The target was a phage protein of the HK97 gp10 family, from Methylobacterium. Its site combined the exposed edge of a β-strand with a largely hydrophobic surface on the neighbouring helices.

The target sequence: MLTEIQIAETRVVARFDRMPDAVRAEMVKAVQVERLVLEALIKRKLSGEVLNVVTGRLRRSIFSEVEARDDAVTGTVRQSGDVTYGARHEFGFTGQETVAAHVRTITQAFGHAIAPRAVDVRSFTRTANTPERSFMRSSLADRSEAIVAALKGAVARGIAG

The starting design, a 63-residue minibinder: DLEVKLKVYARRDDDGNPRYYAELDYRGRDDDDDDYRRDFRRRVRLSEDDDDRWYYEDWRRRR

Here is the predicted structure of the unmutated complex.
């Protein structure tokens, strides 16, 4: 947040280290590149293992953005919480879950096709076993060295320019 | 929500000269347990300086 003028007497604002404009500009460029590369790597991990409906929704829930402030540049890559099975995929899960009562349409009974019918299915409990398939942590780990190298380059260019 | 952050910032030393840092931060939370997921952070000095190099070894998941 830029608060440069409301505290004319305040030396506290000077203690929050403002980034020189040339360095900040280079940092914005580098962070934009690296957040996009990281986003693409995360999406590739979700595509390269097993392509199915679950991983397709996870892949579409990955977003990234960059925010630049006077004192910091932040890139964020996020898996949206409205796709709730993301954490189970990332960390794995073994435990009991309850399948809520619902309505299912059936088109076959006793091996014969039938007219579509709605059938009430009672709530039941099952054991979930989702293996750990890290896509967020592993992508950061895989890219972290390259990210640091790119940011060091950006600092050097910003200082020089 | 699962989140990776790349934050770059400056701090000034005693002489007023800027030094630049990066934080590579992961945060994850499961609805079942707010403390279940491991956060980790790697902080790195972006100056040419091998002495401040820092590795955060436990960002690899171990069970």
């Amino acid at each position: 947040m830029l608060t440069e003028i409301q505290i004319a007497e305040t030396r506290v604002v000077a203690r929050f280290d403002r980034m020189p404009d040339a360095v900040r500009a280079e940092m914005v460029k580098a962070v934009q590149v690296e957040r996009l590369v990281l986003e693409a790597l995360i999406k590739r991990k979700l595509s390269g293992e097993v392509l199915n409906v679950v991983t397709g929704r996870l892949r579409r829930s990955i977003f990234s953005e960059v925010e630049a402030r006077d004192d910091a540049v932040t890139g964020t890559v996020r898996q949206s919480g409205d796709v709730t099975y993301g954490a189970r995929h990332e960390f794995g899960f073994t435990g009991q879950e309850t399948v809520a009562a619902h309505v299912r349409t059936i088109t076959q009974a006793f091996g014969h096709a039938i007219a579509p019918r709605a059938v009430d299915v009672r709530s039941f409990t099952r054991t979930a076993n989702t293996p750990e398939r890290s896509f967020m942590r592993s992508s950061l780990a895989d890219r972290s060295e390259a990210i640091v190298a790119a940011l060091k380059g950006a600092v050097a260019r910003g200082i020089a320019g | 929500d699962l989140e990776v952050k790349l934050k770059v910032y400056a701090r000034r030393d005693d002489d007023g000269n800027p030094r630049y840092y990066a934080e590579l931060d992961y945060r994850g939370r499961d609805d079942d347990d707010d403390d279940y997921r491991r956060d980790f952070r790697r902080r790195v000095r972006l100056s040419e300086d091998d002495d401040d190099r820092w590795y955060y070894e436990d960002w690899r998941r171990r069970r």

All structures and outcomes described here were predicted by a model, and none was measured experimentally.

The binder's first strand ran along the target's edge, with L2, V4, L6 and V8 making backbone hydrogen bonds to target Q79, V77, G75 and V73. Binder Y20, L24, Y26, F40, V44 and L46 lay against the helices. Each trial applied its swaps to the baseline, meaning the best design up to that point.

Trial 1 combined D1W, L6A and L46M, and it ranked worse than the starting design. In the first strand, alanine kept the backbone bond to target G75 but lost leucine's packing against E34 and I147. Tryptophan gave up a hydrogen bond to target G81, while methionine kept the old partners of position 46. Either loss could have contributed.

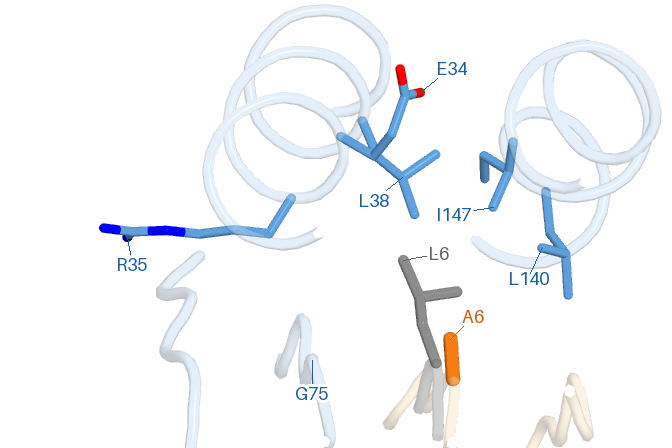
L6A is shown near target E34, G75 and I147, with the old side chain gray, the new one orange and target residues blue. Each close-up shows one of several predicted models, with close polar atoms joined by dashes; the discussion ignores those that don't recur across predictions.

In trial 2, V4G and Y36A left predicted affinity about the same. Glycine still paired with target V77 but had no side chain to set against L38 and L140, and the loop tyrosine had only grazed target F91. The contacts did not explain why the lost packing cost so little.

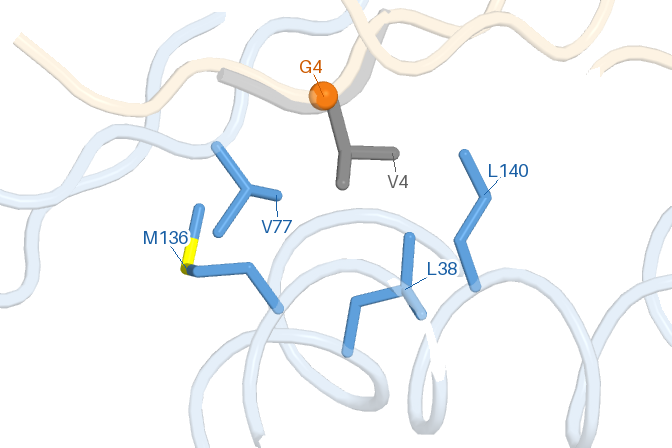
V4G is shown with target L38, V77, M136 and L140.

Trial 3 brought D1M, V4I and P18L, and predicted affinity was higher. Methionine traded the bond to target G81 for packing on R78. Isoleucine lay against target M136 and L140, where valine had met L38 and L140. In the second strand, leucine reached target P20, whereas proline had made no lasting contact. Added nonpolar surface plausibly helped, though no single swap could be credited. All three entered the baseline.

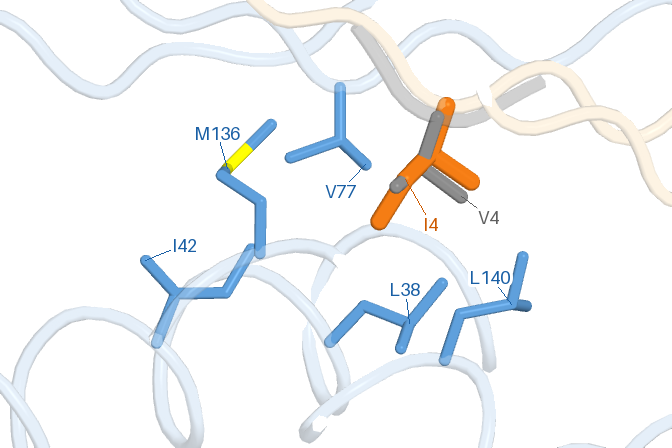
V4I appears among target L38, V77, M136 and L140.

With K5V and V8W, trial 4 was expected to be a weaker binder than this baseline. Valine lost lysine's contact with target T76. Tryptophan kept target M27 and reached M19, V23 and V155, but left L151, and binder Y20 came away from target I159. The large ring may have fitted poorly despite its wider reach.

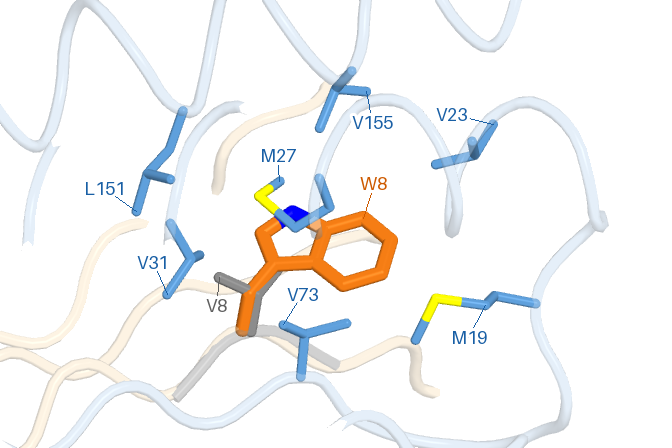
V8W is drawn with target M19, V23, M27, L151 and V155.

Trial 5, R38V with F40Y, ranked level with the baseline. Valine still rested on target F91 and removed a positive charge from near R137, with no evident benefit. In the third strand, tyrosine covered target L140 as phenylalanine had.

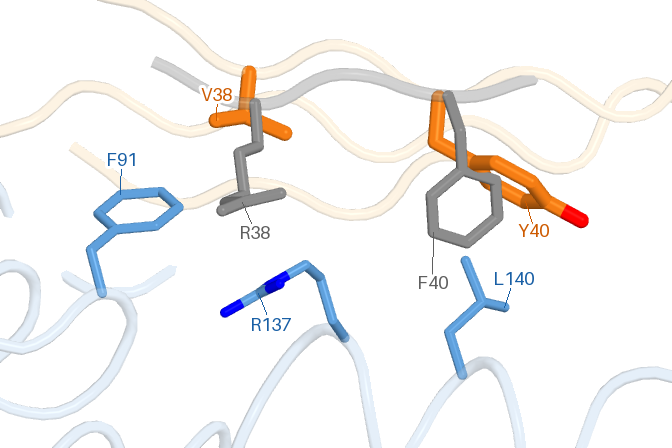
R38V and F40Y are shown beside target F91, R137 and L140.

L2Y, R29N and L46W made up trial 6, which was inferior by the score. Tyrosine kept the backbone bond to target Q79 but lay on A87 and F91, losing leucine's contacts with E90, F135 and M136. Tryptophan lost target L151, and asparagine gave up only glancing contacts. The binder also shifted on the target, perhaps to accommodate the bulkier rings.

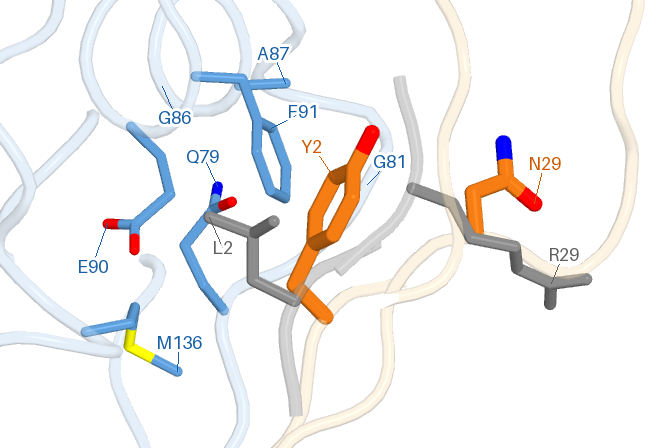
L2Y and R29N appear with target Q79, A87, E90, F91 and M136.

Trial 7 introduced D30E, R38W and R42M, with little change in predicted affinity. In the loop, position 30 moved from target F91 to A87, and tryptophan lay against both F91 and R137. Methionine lost arginine's hydrogen bond to target S144 and salt bridge to E145. Binder R53 took up a bridge to that glutamate, which may have compensated.

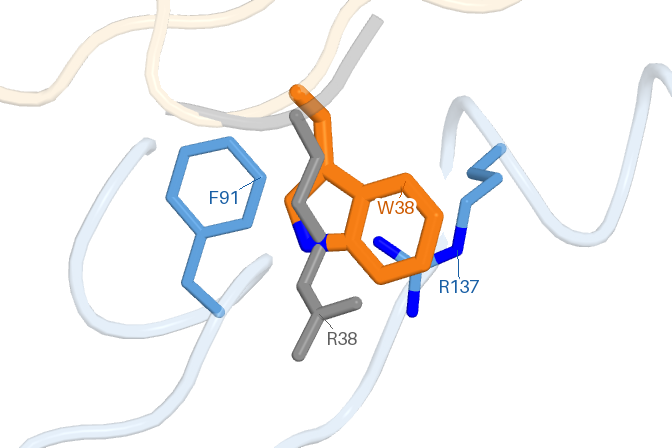
R38W is shown next to target F91 and R137.

Y36I, R37Y and R42H, in trial 8, also ranked about the same. Isoleucine took over tyrosine's contact with target F91, which the new tyrosine at 37 only brushed. Histidine lost the links to target S144 and E145, this time with no replacement, suggesting that those polar contacts contributed little.

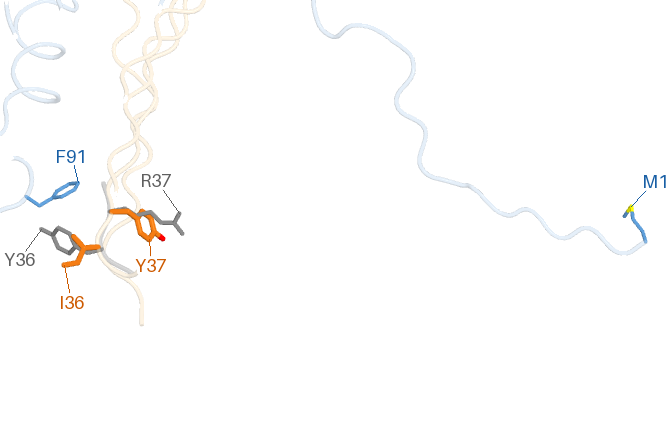
Y36I and R37Y are drawn with target M1 and F91.

Trial 9 paired V8I with D32T and was expected to bind about as well as the baseline. Isoleucine, β-branched like valine, preserved the packing on target M27 and L151 and the backbone bond to V73. Threonine in the loop gave up a salt bridge to target R88 at no apparent net cost.

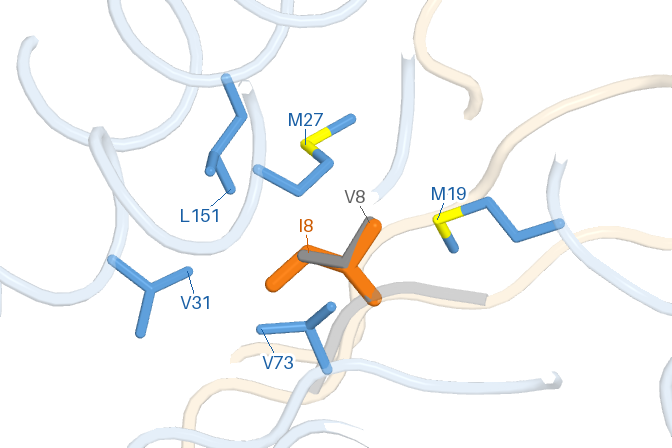
V8I appears among target M27, V73 and L151.

In trial 10, A10L and E57D left the ranking essentially unmoved. Alanine had made a backbone bond to target D17; leucine bonded to D71 instead and lay against D17, R18 and M19. Binder K7 and Y9 meanwhile lost target F16, possibly offsetting the gain. Position 57 stayed clear of the interface.

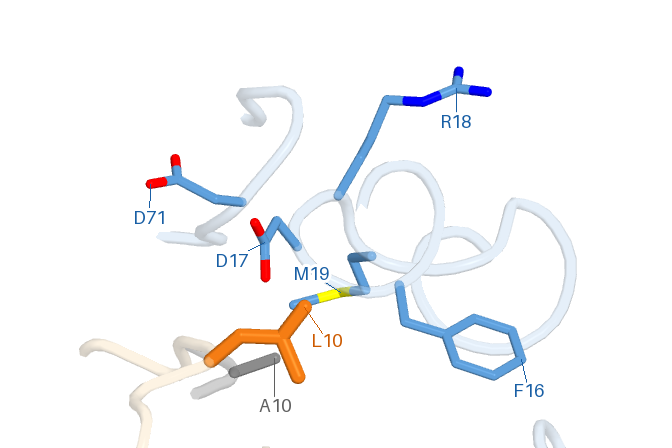
A10L is shown with target D17, R18, M19 and D71.

Trial 11 changed the second strand with L18N, Y20W and L24N, and was comparable by the score. Position 18 lost target P20. Tryptophan kept only target V23 and V155 from tyrosine's broader patch, and asparagine at 24 kept L140 but not S144 or I147. The thinner packing did not account for the level result.

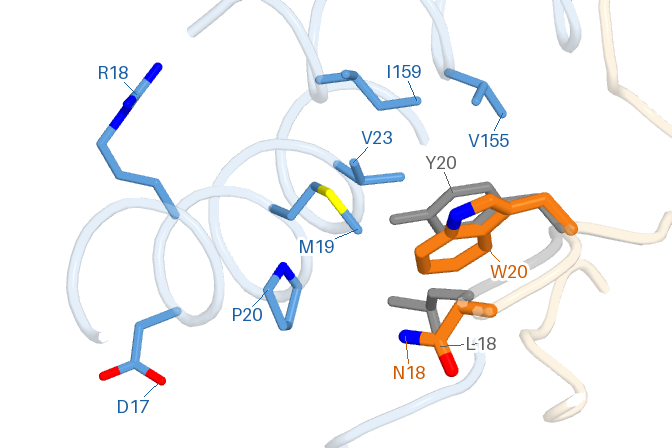
Y20W and L18N are drawn near target P20, V23, V155 and I159.

For trial 12, with A10L, R12I and R45Q, predicted affinity was again similar. Here leucine only skimmed the target, and positions 10 and 12 both lost their hydrogen bonds to target D17. Glutamine, like the arginine before it, hardly reached target K152.

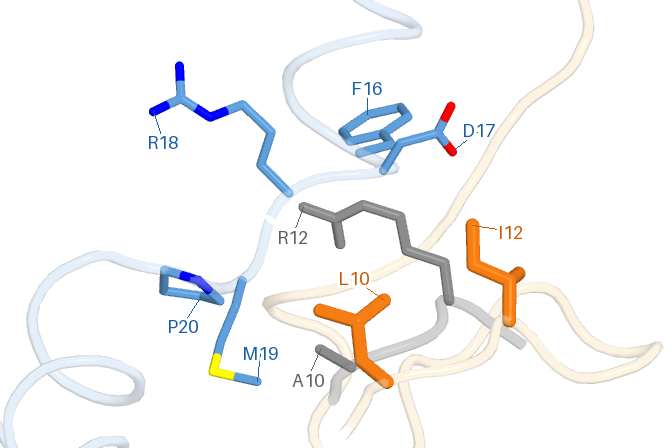
A10L and R12I appear beside target F16, D17, R18 and M19.

Trial 13 carried L6M and F40M and ranked alongside the baseline. The flexible methionine at 6 retained target E34, L38 and I147 and added packing on R35 and G75. The one at 40 lost phenylalanine's contact with target L140. The effects may have cancelled, or both may have been small.

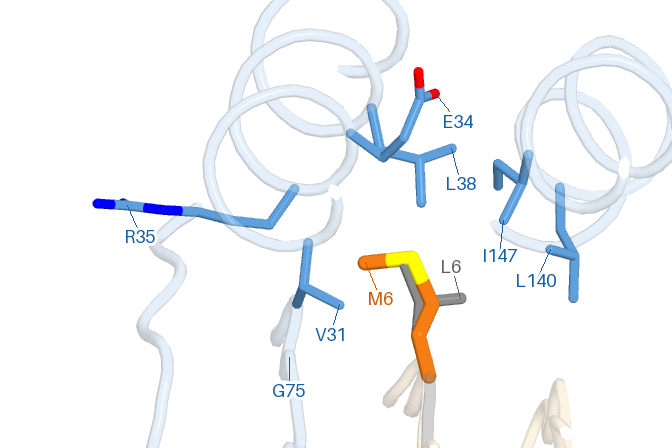
L6M is shown among target E34, R35, L38, G75 and I147.

R11K, R41K and R43W made no clear difference to predicted affinity in trial 14. Lysine at 11 lost arginine's hydrogen bond to the backbone of target R15 and its packing on F16, so these contacts seemed dispensable. Positions 41 and 43, in the third strand, had no stable contact with the target before or after.

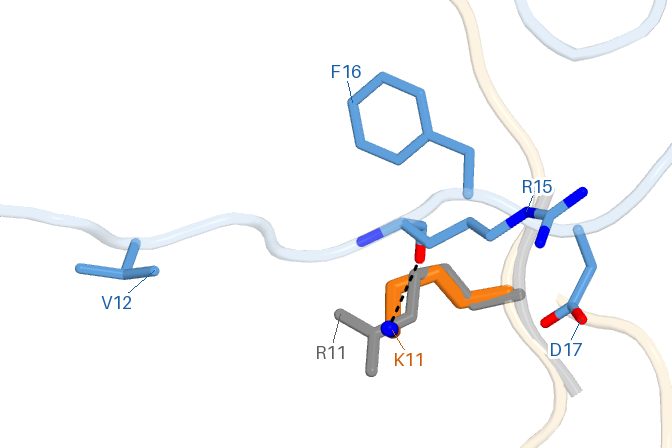
R11K is drawn with target R15, F16 and D17.

Trial 15 joined L2Q to A10L and was superior by the score. Glutamine kept the backbone pairing with target Q79 and added another hydrogen bond to it, still lying against E90 and M136 but leaving F91 and F135. Leucine at 10 bonded to target D71 and rested on D17 and R18, while binder R12 gained a salt bridge to target D17. Since A10L had twice appeared without benefit, glutamine was the likelier contributor, its amide suiting this partly polar spot, although it was never tested alone. Both swaps were carried into the baseline.

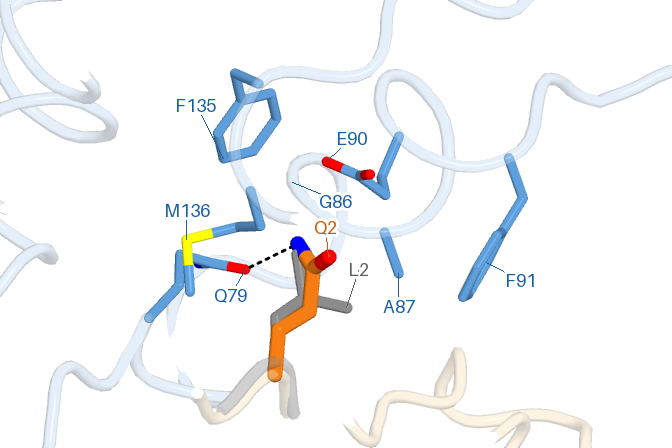
L2Q appears with target Q79, E90, F91, F135 and M136.

Trial 16, Y9F with D39Y, had lower predicted affinity than the updated baseline. Phenylalanine sat on target A72 just as tyrosine had. The loop aspartate, however, had formed a salt bridge with target R137, and its replacement found no steady partner. Losing that charge pair was the more probable cause.

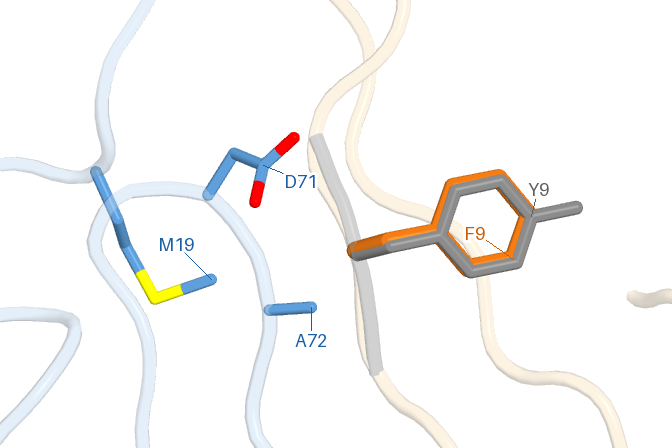
Y9F is shown near target M19, D71 and A72.

G28R and R53D followed in trial 17, and the design ranked worse. Arginine in the second strand settled on target F91, which glycine had scarcely touched, while position 53 remained off the interface. Binder R37 lost target F91 and binder D31 lost target T84, hinting that the long side chain disturbed the adjoining loop.

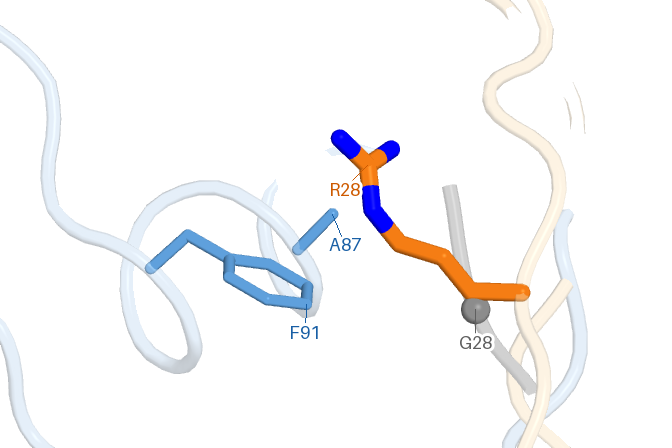
G28R is drawn beside target A87 and F91.

Trial 18 made the swaps I4V, D25N and D49E, and was expected to be a weaker binder. Valine touched target L38 and L140 but no longer M136, and binder L6 lost target L38. The other swaps involved only marginal contacts, with target L140 and K152. This pointed tentatively to a benefit specific to isoleucine, though not to a simple size rule, since glycine had earlier been tolerated in place of valine.

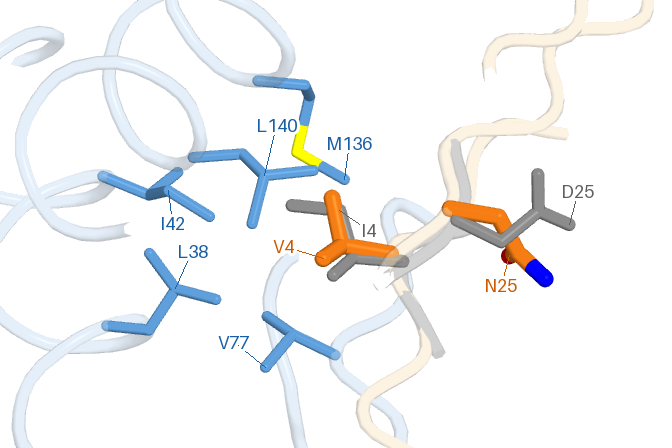
I4V and D25N appear with target L38, V77, M136 and L140.

The best design overall came from trial 15 and carried D1M, L2Q, V4I, A10L and P18L. It ranked far better than the start, and its interface was predicted with confidence.

Its sequence: MQEIKLKVYLRRDDDGNLRYYAELDYRGRDDDDDDYRRDFRRRVRLSEDDDDRWYYEDWRRRR

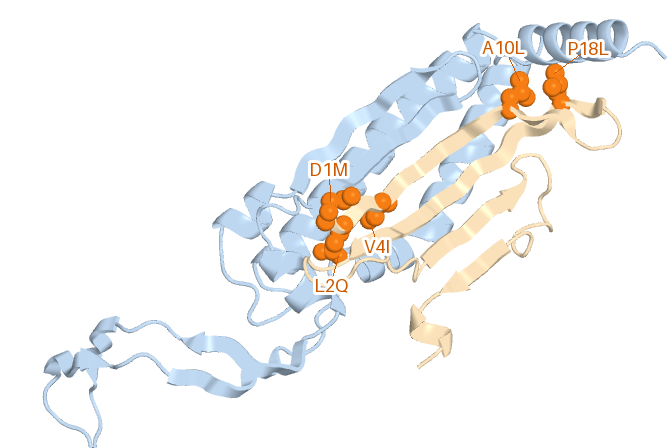
The whole final complex is shown with the target pale blue, the binder pale orange and side chains that differ from the start as orange spheres.

The predictions favored a binder strand paired with the target's edge from Q79 to D71, through positions 2, 4, 6, 8 and 10. Along it they preferred glutamine at 2, hydrogen bonding to target Q79, and isoleucine at 4, reaching M136 and L140. Leucine or methionine suited position 6, and valine or isoleucine suited 8, while leucine at 10 brought no clear gain without L2Q. Against the helices, the best design kept aromatic or aliphatic side chains at 20, 24, 26, 40, 44 and 46, though 20, 24 and 40 tolerated change, and it held an aspartate at 39 opposite target R137.

Designs fared worse with large aromatics at 2, 8 or 46, alanine at 6, arginine at 28, or tyrosine in place of the acid at 39, whereas the polar contacts at 11, 32 and 42 appeared expendable. Because the swaps always came in groups, each of these preferences remained an inference.